# Tuning a nanobody against a DUF600 protein

The target is a DUF600 domain-containing protein from Sphingobacterium.

Target sequence: MKTIDEIYHAIADNIKTVIGEEWGSAELKIETIGTMVSFTGEYADLTMDKKQINVDEFDFQLTFDILELHRITTANESNKWNKATVHLTSAGKFSMEFSWDQRYYDEIDRLSKQ

Starting nanobody, numbered sequentially: QVQLQESGGGLVQAGDSLRLSCTTSGSLSSFSRVGWFRQAPGEEREFGASINRRGGTYYADSVKGRFTISRDNAKNTVYLQMNSLKAEDTAVYYCAAKPPGGRYGIGAFDYWGQGTQVTVSS

Folding the sequences together gives this model.
């Protein structure tokens, strides 16, 4: 079982590994869908050109790390989330913001009952 | 139409090795990840191992150290080398593939083979 800090390191390591060139800042959007996780992300290279993070190259373990993070952080029902945004700089500044999208939840719930 | 075909299953004794193959009908590189799942009678399907286009592997704890997944792009084939087999490894083994995209998890594998039986007698 990973701690929250270990999971944050795993997120950062996956972003750094996949970019593979000099870069300044990165943003990774995460959505949880039952037992699945969806990633999309962009980074800025040193000339400030925006490029897509090739999220298909992430370690498969990251999926389970995100689900564990979700379990830990939502154990108190007042802290629910189904979306998160990670901000990372090449200097190592890391932040993660959580949010709840009710329309997204309702659509997933509706599809699961079909 | 995407097709996955497993082969190499059979009856073996505990301690034996067995190599499974999964051949894809198109380019193996068209999938972001290919993996092996297994299902024992009366149990839910269990993830075993997967490999991405760059050769990155991931193993479930139950098989880590005993199973090795590999790929041969020229043959459009993914292999599962199973060593030190145990009776608990008896199951139907399924090859499955994940299309490109940011969706991850067991449910992200959209393409499935028909399965190959592996039976390990003690």
């Amino acid at each position: 079982m990973k701690t929250i800090d270990e999971i944050y390191h795993a997120i950062a390591d996956n972003i750094k590994t996949v970019i593979g060139e000099e870069w300044g800042s990165a943003e990774l959007k995460i959505e949880t869908i039952g037992t699945m996780v969806s990633f999309t992300g962009e980074y800025a290279d040193l000339t400030m050109d925006k490029k897509q993070i090739n999220v298909d190259e992430f370690d498969f373990q990251l999926t389970f790390d995100i689900l564990e993070l979700h379990r830990i952080t939502t154990a108190n029902e007042s802290n629910k989330w189904n979306k998160a945004t990670v901000h990372l700089t090449s200097a190592g500044k890391f932040s993660m913001e959580f949010s709840w999208d009710q329309r997204y939840y309702d659509e997933i719930d509706r599809l699961s009952k079909q | 139409q995407v097709q996955l075909q497993e082969s190499g299953g059979g009856l073996v004794q505990a301690g034996d090795s067995l190599r499974l193959s999964c051949t894809t009908s198109g380019s193996l590189s068209s999938f972001s990840r290919v993996g092996w799942f297994r299902q024992a009678p009366g149990e839910e399907r269990e993830f075993g191992a997967s490999i991405n286009r760059r050769g990155g592997t991931y193993y479930a704890d139950s098989v880590k150290g005993r199973f090795t997944i590999s790929r041969d792009n020229a043959k459009n084939t993914v292999y599962l080398q199973m060593n030190s087999l145990k009776a608990e490894d008896t199951a139907v083994y399924y090859c499955a593939a994940k299309p490109p995209g940011g969706r991850y998890g067991i449910g992200a594998f959209d393409y499935w083979g028909q399965g190959t039986q592996v039976t390990v007698s003690s």

The structures and binding effects described here, however believable, are computed rather than measured.

## CDR3 and the target's strand

What happens when G56S in CDR2 is combined with G102F and Y104F in CDR3? The binder's G56 has no lasting contact, while G102 pairs backbones with the target's F39. Y104 pairs with target V37, lies against F39, V55, D56, F60 and T63, and hydrogen-bonds to the backbone of V55, D56 and F58.

The trio is predicted to bind more tightly and becomes the baseline. Both backbone pairings survive, F102 reaches target T40 and V55, and S56 grazes target D59. F104 gives up F60 and the hydroxyl's bonds, and binder R53 loses a salt bridge to target D56. Extra nonpolar contact may outweigh those losses, but no single replacement can take the credit.

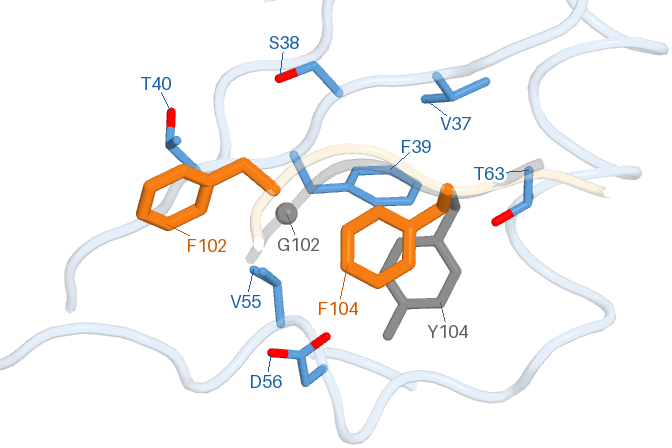
Y104F and G102F near target V37, F39, T40 and V55, with old side chains gray, new ones orange and target residues blue. Dashes in these pictures mark polar contacts in a single prediction; the text goes by what most predictions agree on, which may be fewer bonds.

Can F104L fill the space the ring occupies among target F39, V55, D56 and T63? The variant is predicted to bind far more weakly and is dropped. Leucine keeps the backbone pairing but loses V55 and D56, suggesting that this spot needs an aromatic ring's reach.

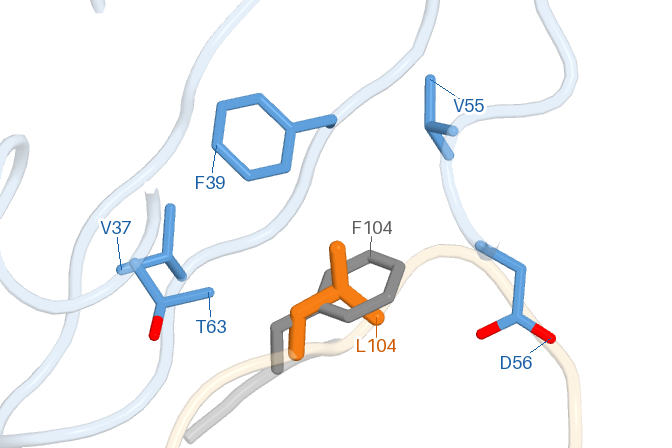
F104L among target V37, F39, V55, D56 and T63.

Next door, G105 just brushes target M36 and T63, so what does G105W do? It underperforms badly in silico, and the baseline stands. No reliable bound structure emerges; the loop may lack room for tryptophan or need glycine's flexibility.

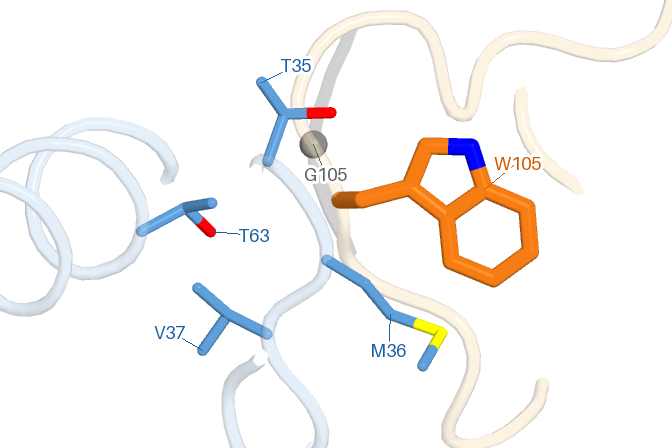
G105W beside target T35, M36, V37 and T63.

## Around the target's D56, E57 and F60

How does R54H fare, given that this CDR2 arginine rests against target E57 in a salt bridge? Predicted binding is about the same, so R54 stays. Histidine hydrogen-bonds to E57 instead, which seems an adequate substitute.

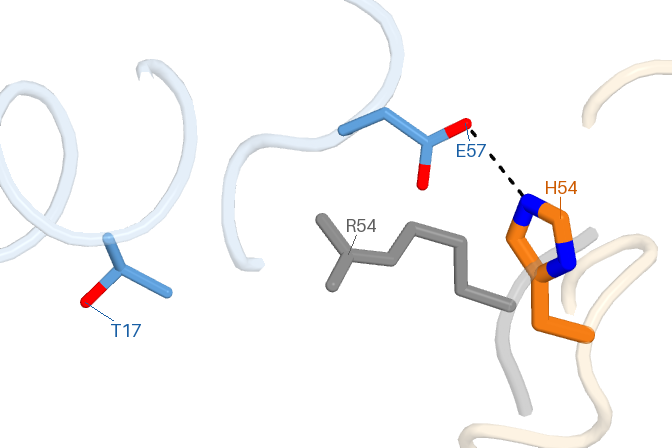
R54H with target T17 and E57.

What about G101Y, at a CDR3 glycine whose backbone hydrogen-bonds to target D56? This is expected to hurt greatly and is set aside. The bond disappears and tyrosine only skims D56, perhaps because a side chain shifts the backbone out of position.

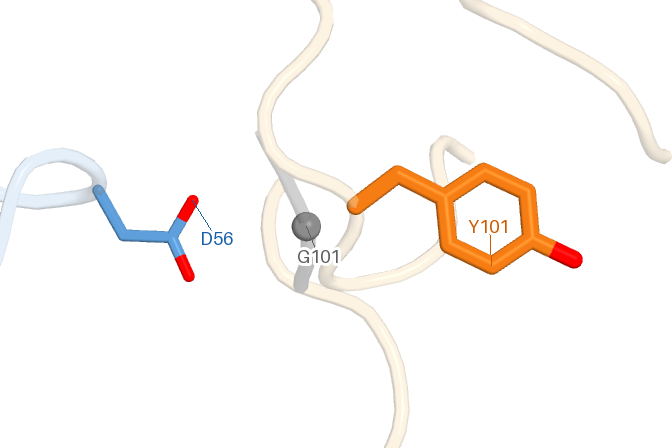
G101Y next to target D56.

In CDR2, S50 makes glancing contact with target F60; what comes of S50E? Predicted binding is much weaker, so serine remains. Glutamate presses against F60 and binder R33 gains a bond to the target's F58 backbone, but binder F109 loses F60. Pushing a charge against this greasy ring is probably costly.

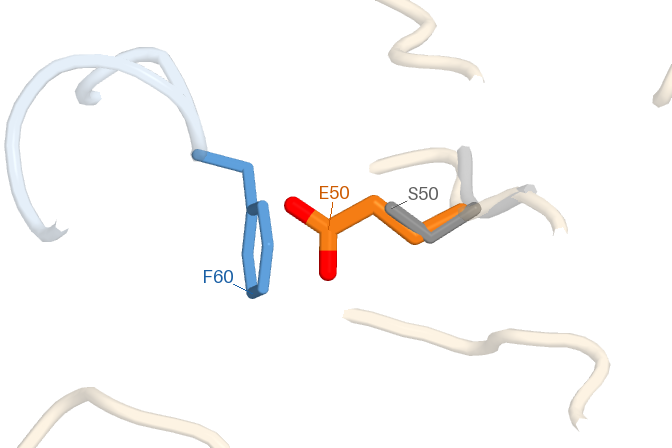
S50E beside target F60.

How do G101Y, F102L and F104R work together? The original CDR3 residues make backbone bonds to target D56, F39 and V37, respectively, with the rings also covering T40, V55 and T63. The combination underperforms severely in silico and is discarded. Its placement is uncertain, but G101Y is already costly alone, and arginine likely suits the nonpolar site at 104 poorly.

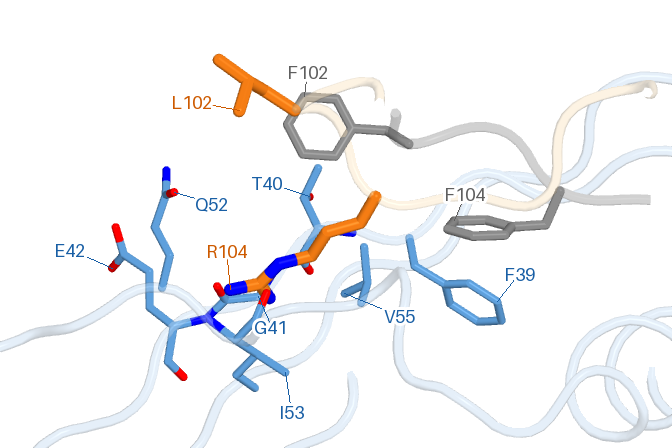
F104R and F102L, laid onto the earlier design's pose, near target F39, T40 and V55.

CDR2's N52 sits lightly against target E57 and F58, so what does N52R change? The variant is predicted to bind much more weakly, and N52 stays. Arginine lies along E57 and hydrogen-bonds to its backbone, while binder R103 loses touch with target I33. These contacts do not readily explain so large a drop.

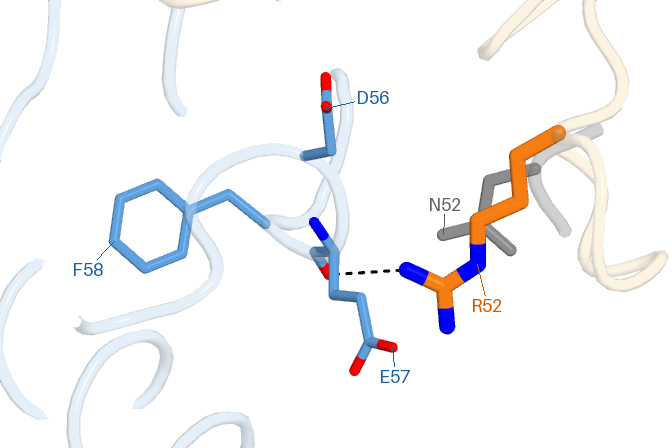
N52R near target D56, E57 and F58.

## Along CDR3 and across to CDR1

What follows from F102V, where the CDR3 ring covers target T40 and V55 and the backbone pairs with F39? It performs about equally in silico, and the baseline keeps F102. Valine loses V55 but retains T40 and the pairing, so a ring appears optional here.

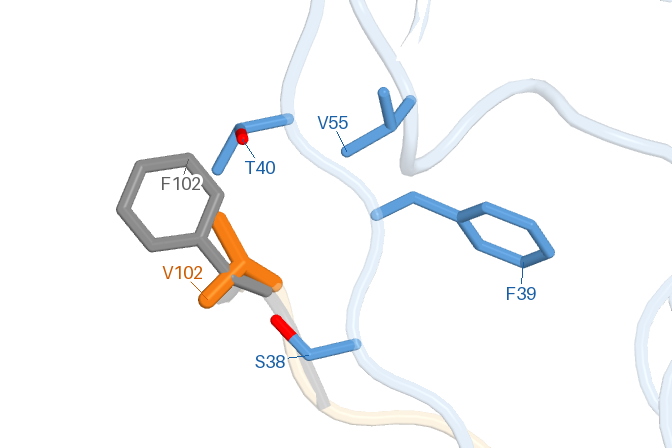
F102V with target S38, F39, T40 and V55.

And S32D, at a CDR1 serine that touches and hydrogen-bonds to target D56? It is expected to hurt a great deal and is not kept. Two negative charges now sit close together, and D56 loses both its salt bridge with binder K98 and its bond to G101. Repulsion is the likely cause, and new bonds from binder G107 to target T35 do not compensate.

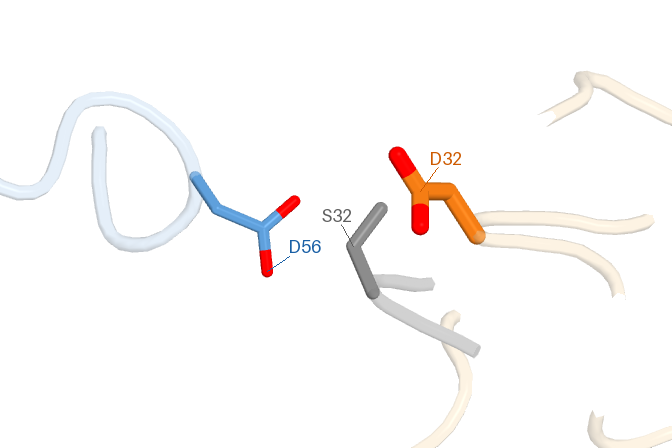
S32D next to target D56.

What if R54W, Y58F and G101D arrive together? Binder R54 forms a salt bridge with target E57, Y58 meets F60, Q61 and F64 with a hydrogen bond to Q61, and G101 bonds to D56. The set is predicted to bind far more weakly and is abandoned. With no dependable pose, blame is hard to assign, though another acid near D56 is a plausible suspect.

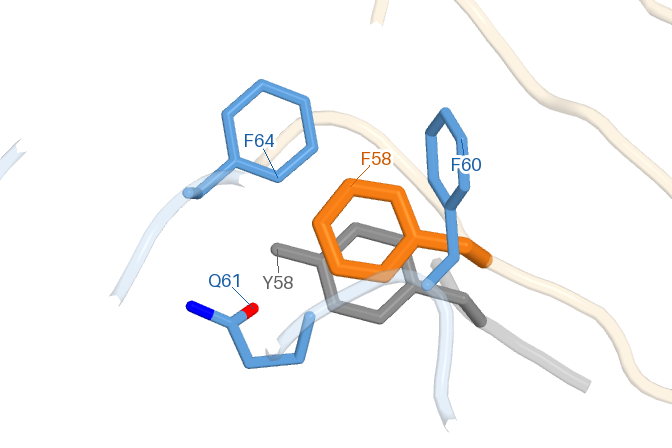
Y58F beside target F60, Q61 and F64.

CDR3's R103 leans on target I33; how does R103I compare? It outperforms the baseline in silico and takes its place. Isoleucine contacts both I33 and M36, and this nonpolar pair probably prefers a compact hydrocarbon to a long, charged side chain.

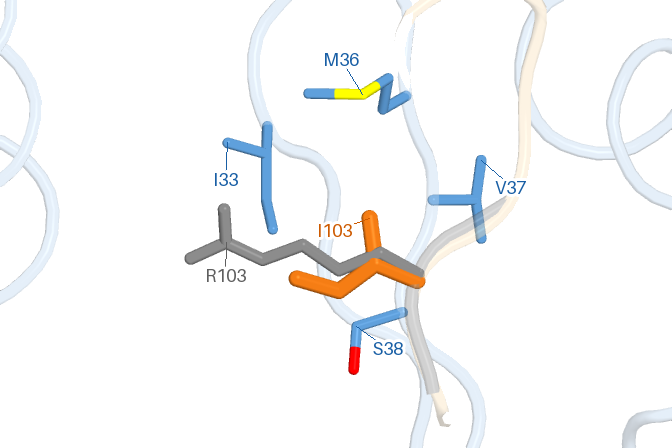
R103I with target I33, M36, V37 and S38.

What happens when F102G, I103R and F104Y restore the starting CDR3? The outgoing residues cover target T40, the I33 and M36 pair, and the site between F39 and T63, respectively. The reversal is expected to hurt, so the baseline holds. Tyrosine regains its hydrogen bonds and F60, but glycine loses T40 and arginine only grazes M36, V37 and S38. Nonpolar contact seems to matter more, although undoing R103I could account for the drop by itself.

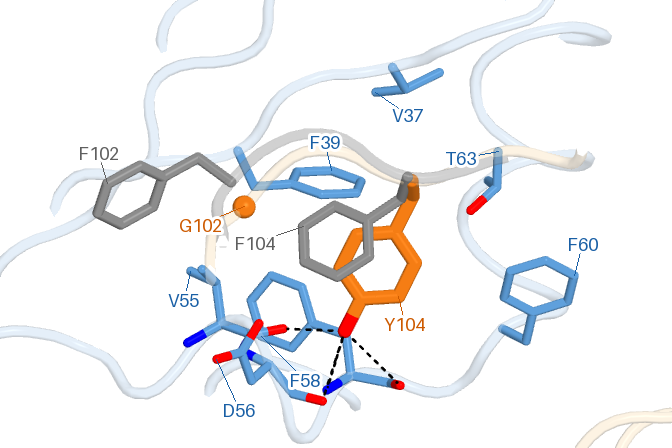
F104Y and F102G near target V37, F39, V55, D56 and F60.

## The target's F60 and F64

How does the binder respond to Y58S, G105I and G107V? CDR2's Y58 spans target F60, Q61 and F64, while both CDR3 glycines brush M36, and G105 also F60 and T63. This variant underperforms heavily in silico and goes no further. No trustworthy complex is predicted; removing the ring, crowding the loop or both could be responsible.

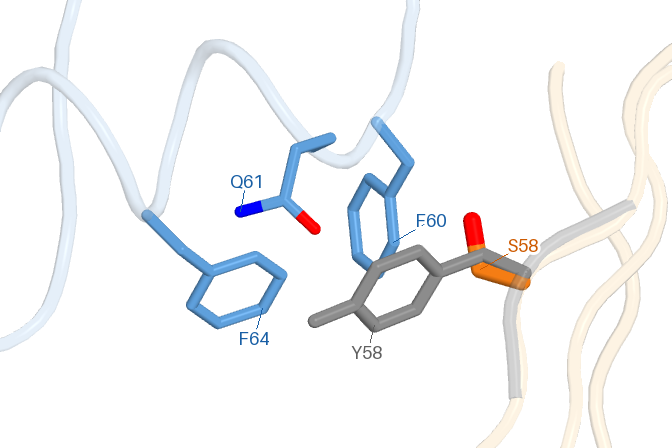
Y58S, laid onto the earlier design's pose, with target F60, Q61 and F64.

In CDR1, R33 lies against target F60, so what does R33H bring? The variant is predicted to bind more tightly and becomes the baseline. Histidine keeps the F60 contact while CDR2 rearranges: N52 bonds to the target's F58 backbone, and R54 bonds to the E57 backbone and moves its salt bridge from E57 to D59. The shorter side chain may let these neighbors settle.

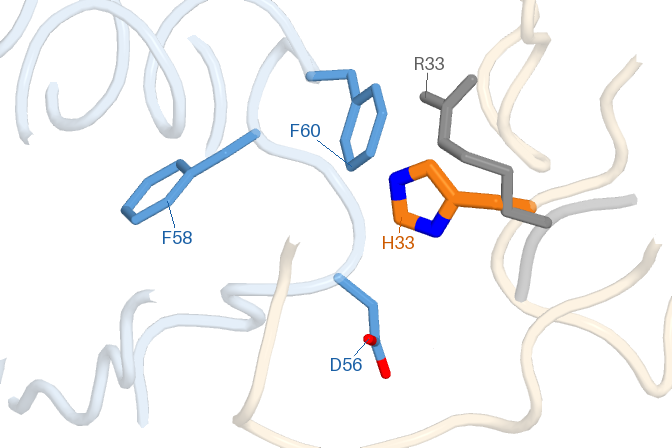
R33H near target D56, F58 and F60.

What is the effect of K98T, P100G and I106F in CDR3? K98 makes a salt bridge with target D56, P100 grazes that residue, and I106 touches F64. Together they are expected to hurt substantially, and the baseline is unchanged. F106 reaches F60 as well as F64, but positions 98 and 100 lose steady contact and G101 loses its bond. Stripping D56 of partners is the likeliest explanation, though no replacement is isolated.

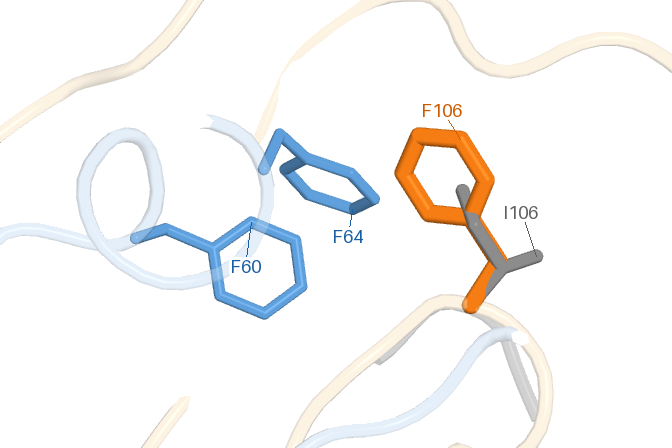
I106F against target F60 and F64.

## What this target wants

The best design carries R33H, G56S, G102F, R103I and Y104F. It is predicted to bind far more tightly than the start, with a confidently modelled interface.

Final sequence: QVQLQESGGGLVQAGDSLRLSCTTSGSLSSFSHVGWFRQAPGEEREFGASINRRGSTYYADSVKGRFTISRDNAKNTVYLQMNSLKAEDTAVYYCAAKPPGFIFGIGAFDYWGQGTQVTVSS

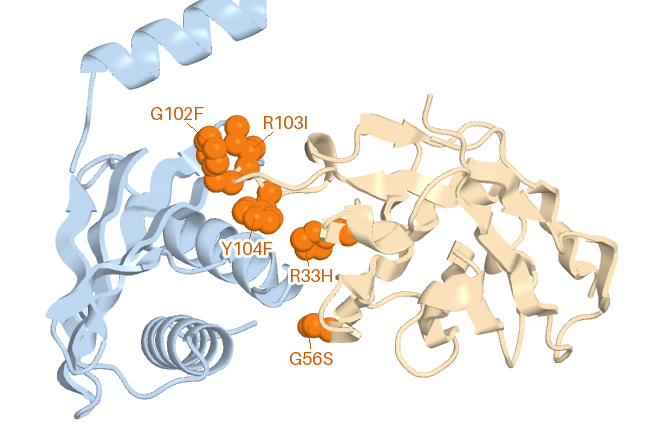
The final complex, target pale blue and binder pale orange, with side chains that differ from the start as orange spheres.

The predictions favor a CDR3 that pairs backbones with target V37 and F39 and presents nonpolar side chains: phenylalanine or valine at 102, isoleucine at 103 and an aromatic ring at 104. Glycines at binder positions 101 and 105 are best left alone.

Target D56 is best served by the binder's small, polar S32, positive K98 and the G101 backbone. Target F60 and F64 suit a largely aromatic cover from binder H33, F47, Y58, I106 and F109, while binder position 54 accepts arginine or histidine near target E57.

The predictions argue against acids beside target D56 or F60, bulk at the CDR3 glycines, arginine at binder position 52 and leucine at 104.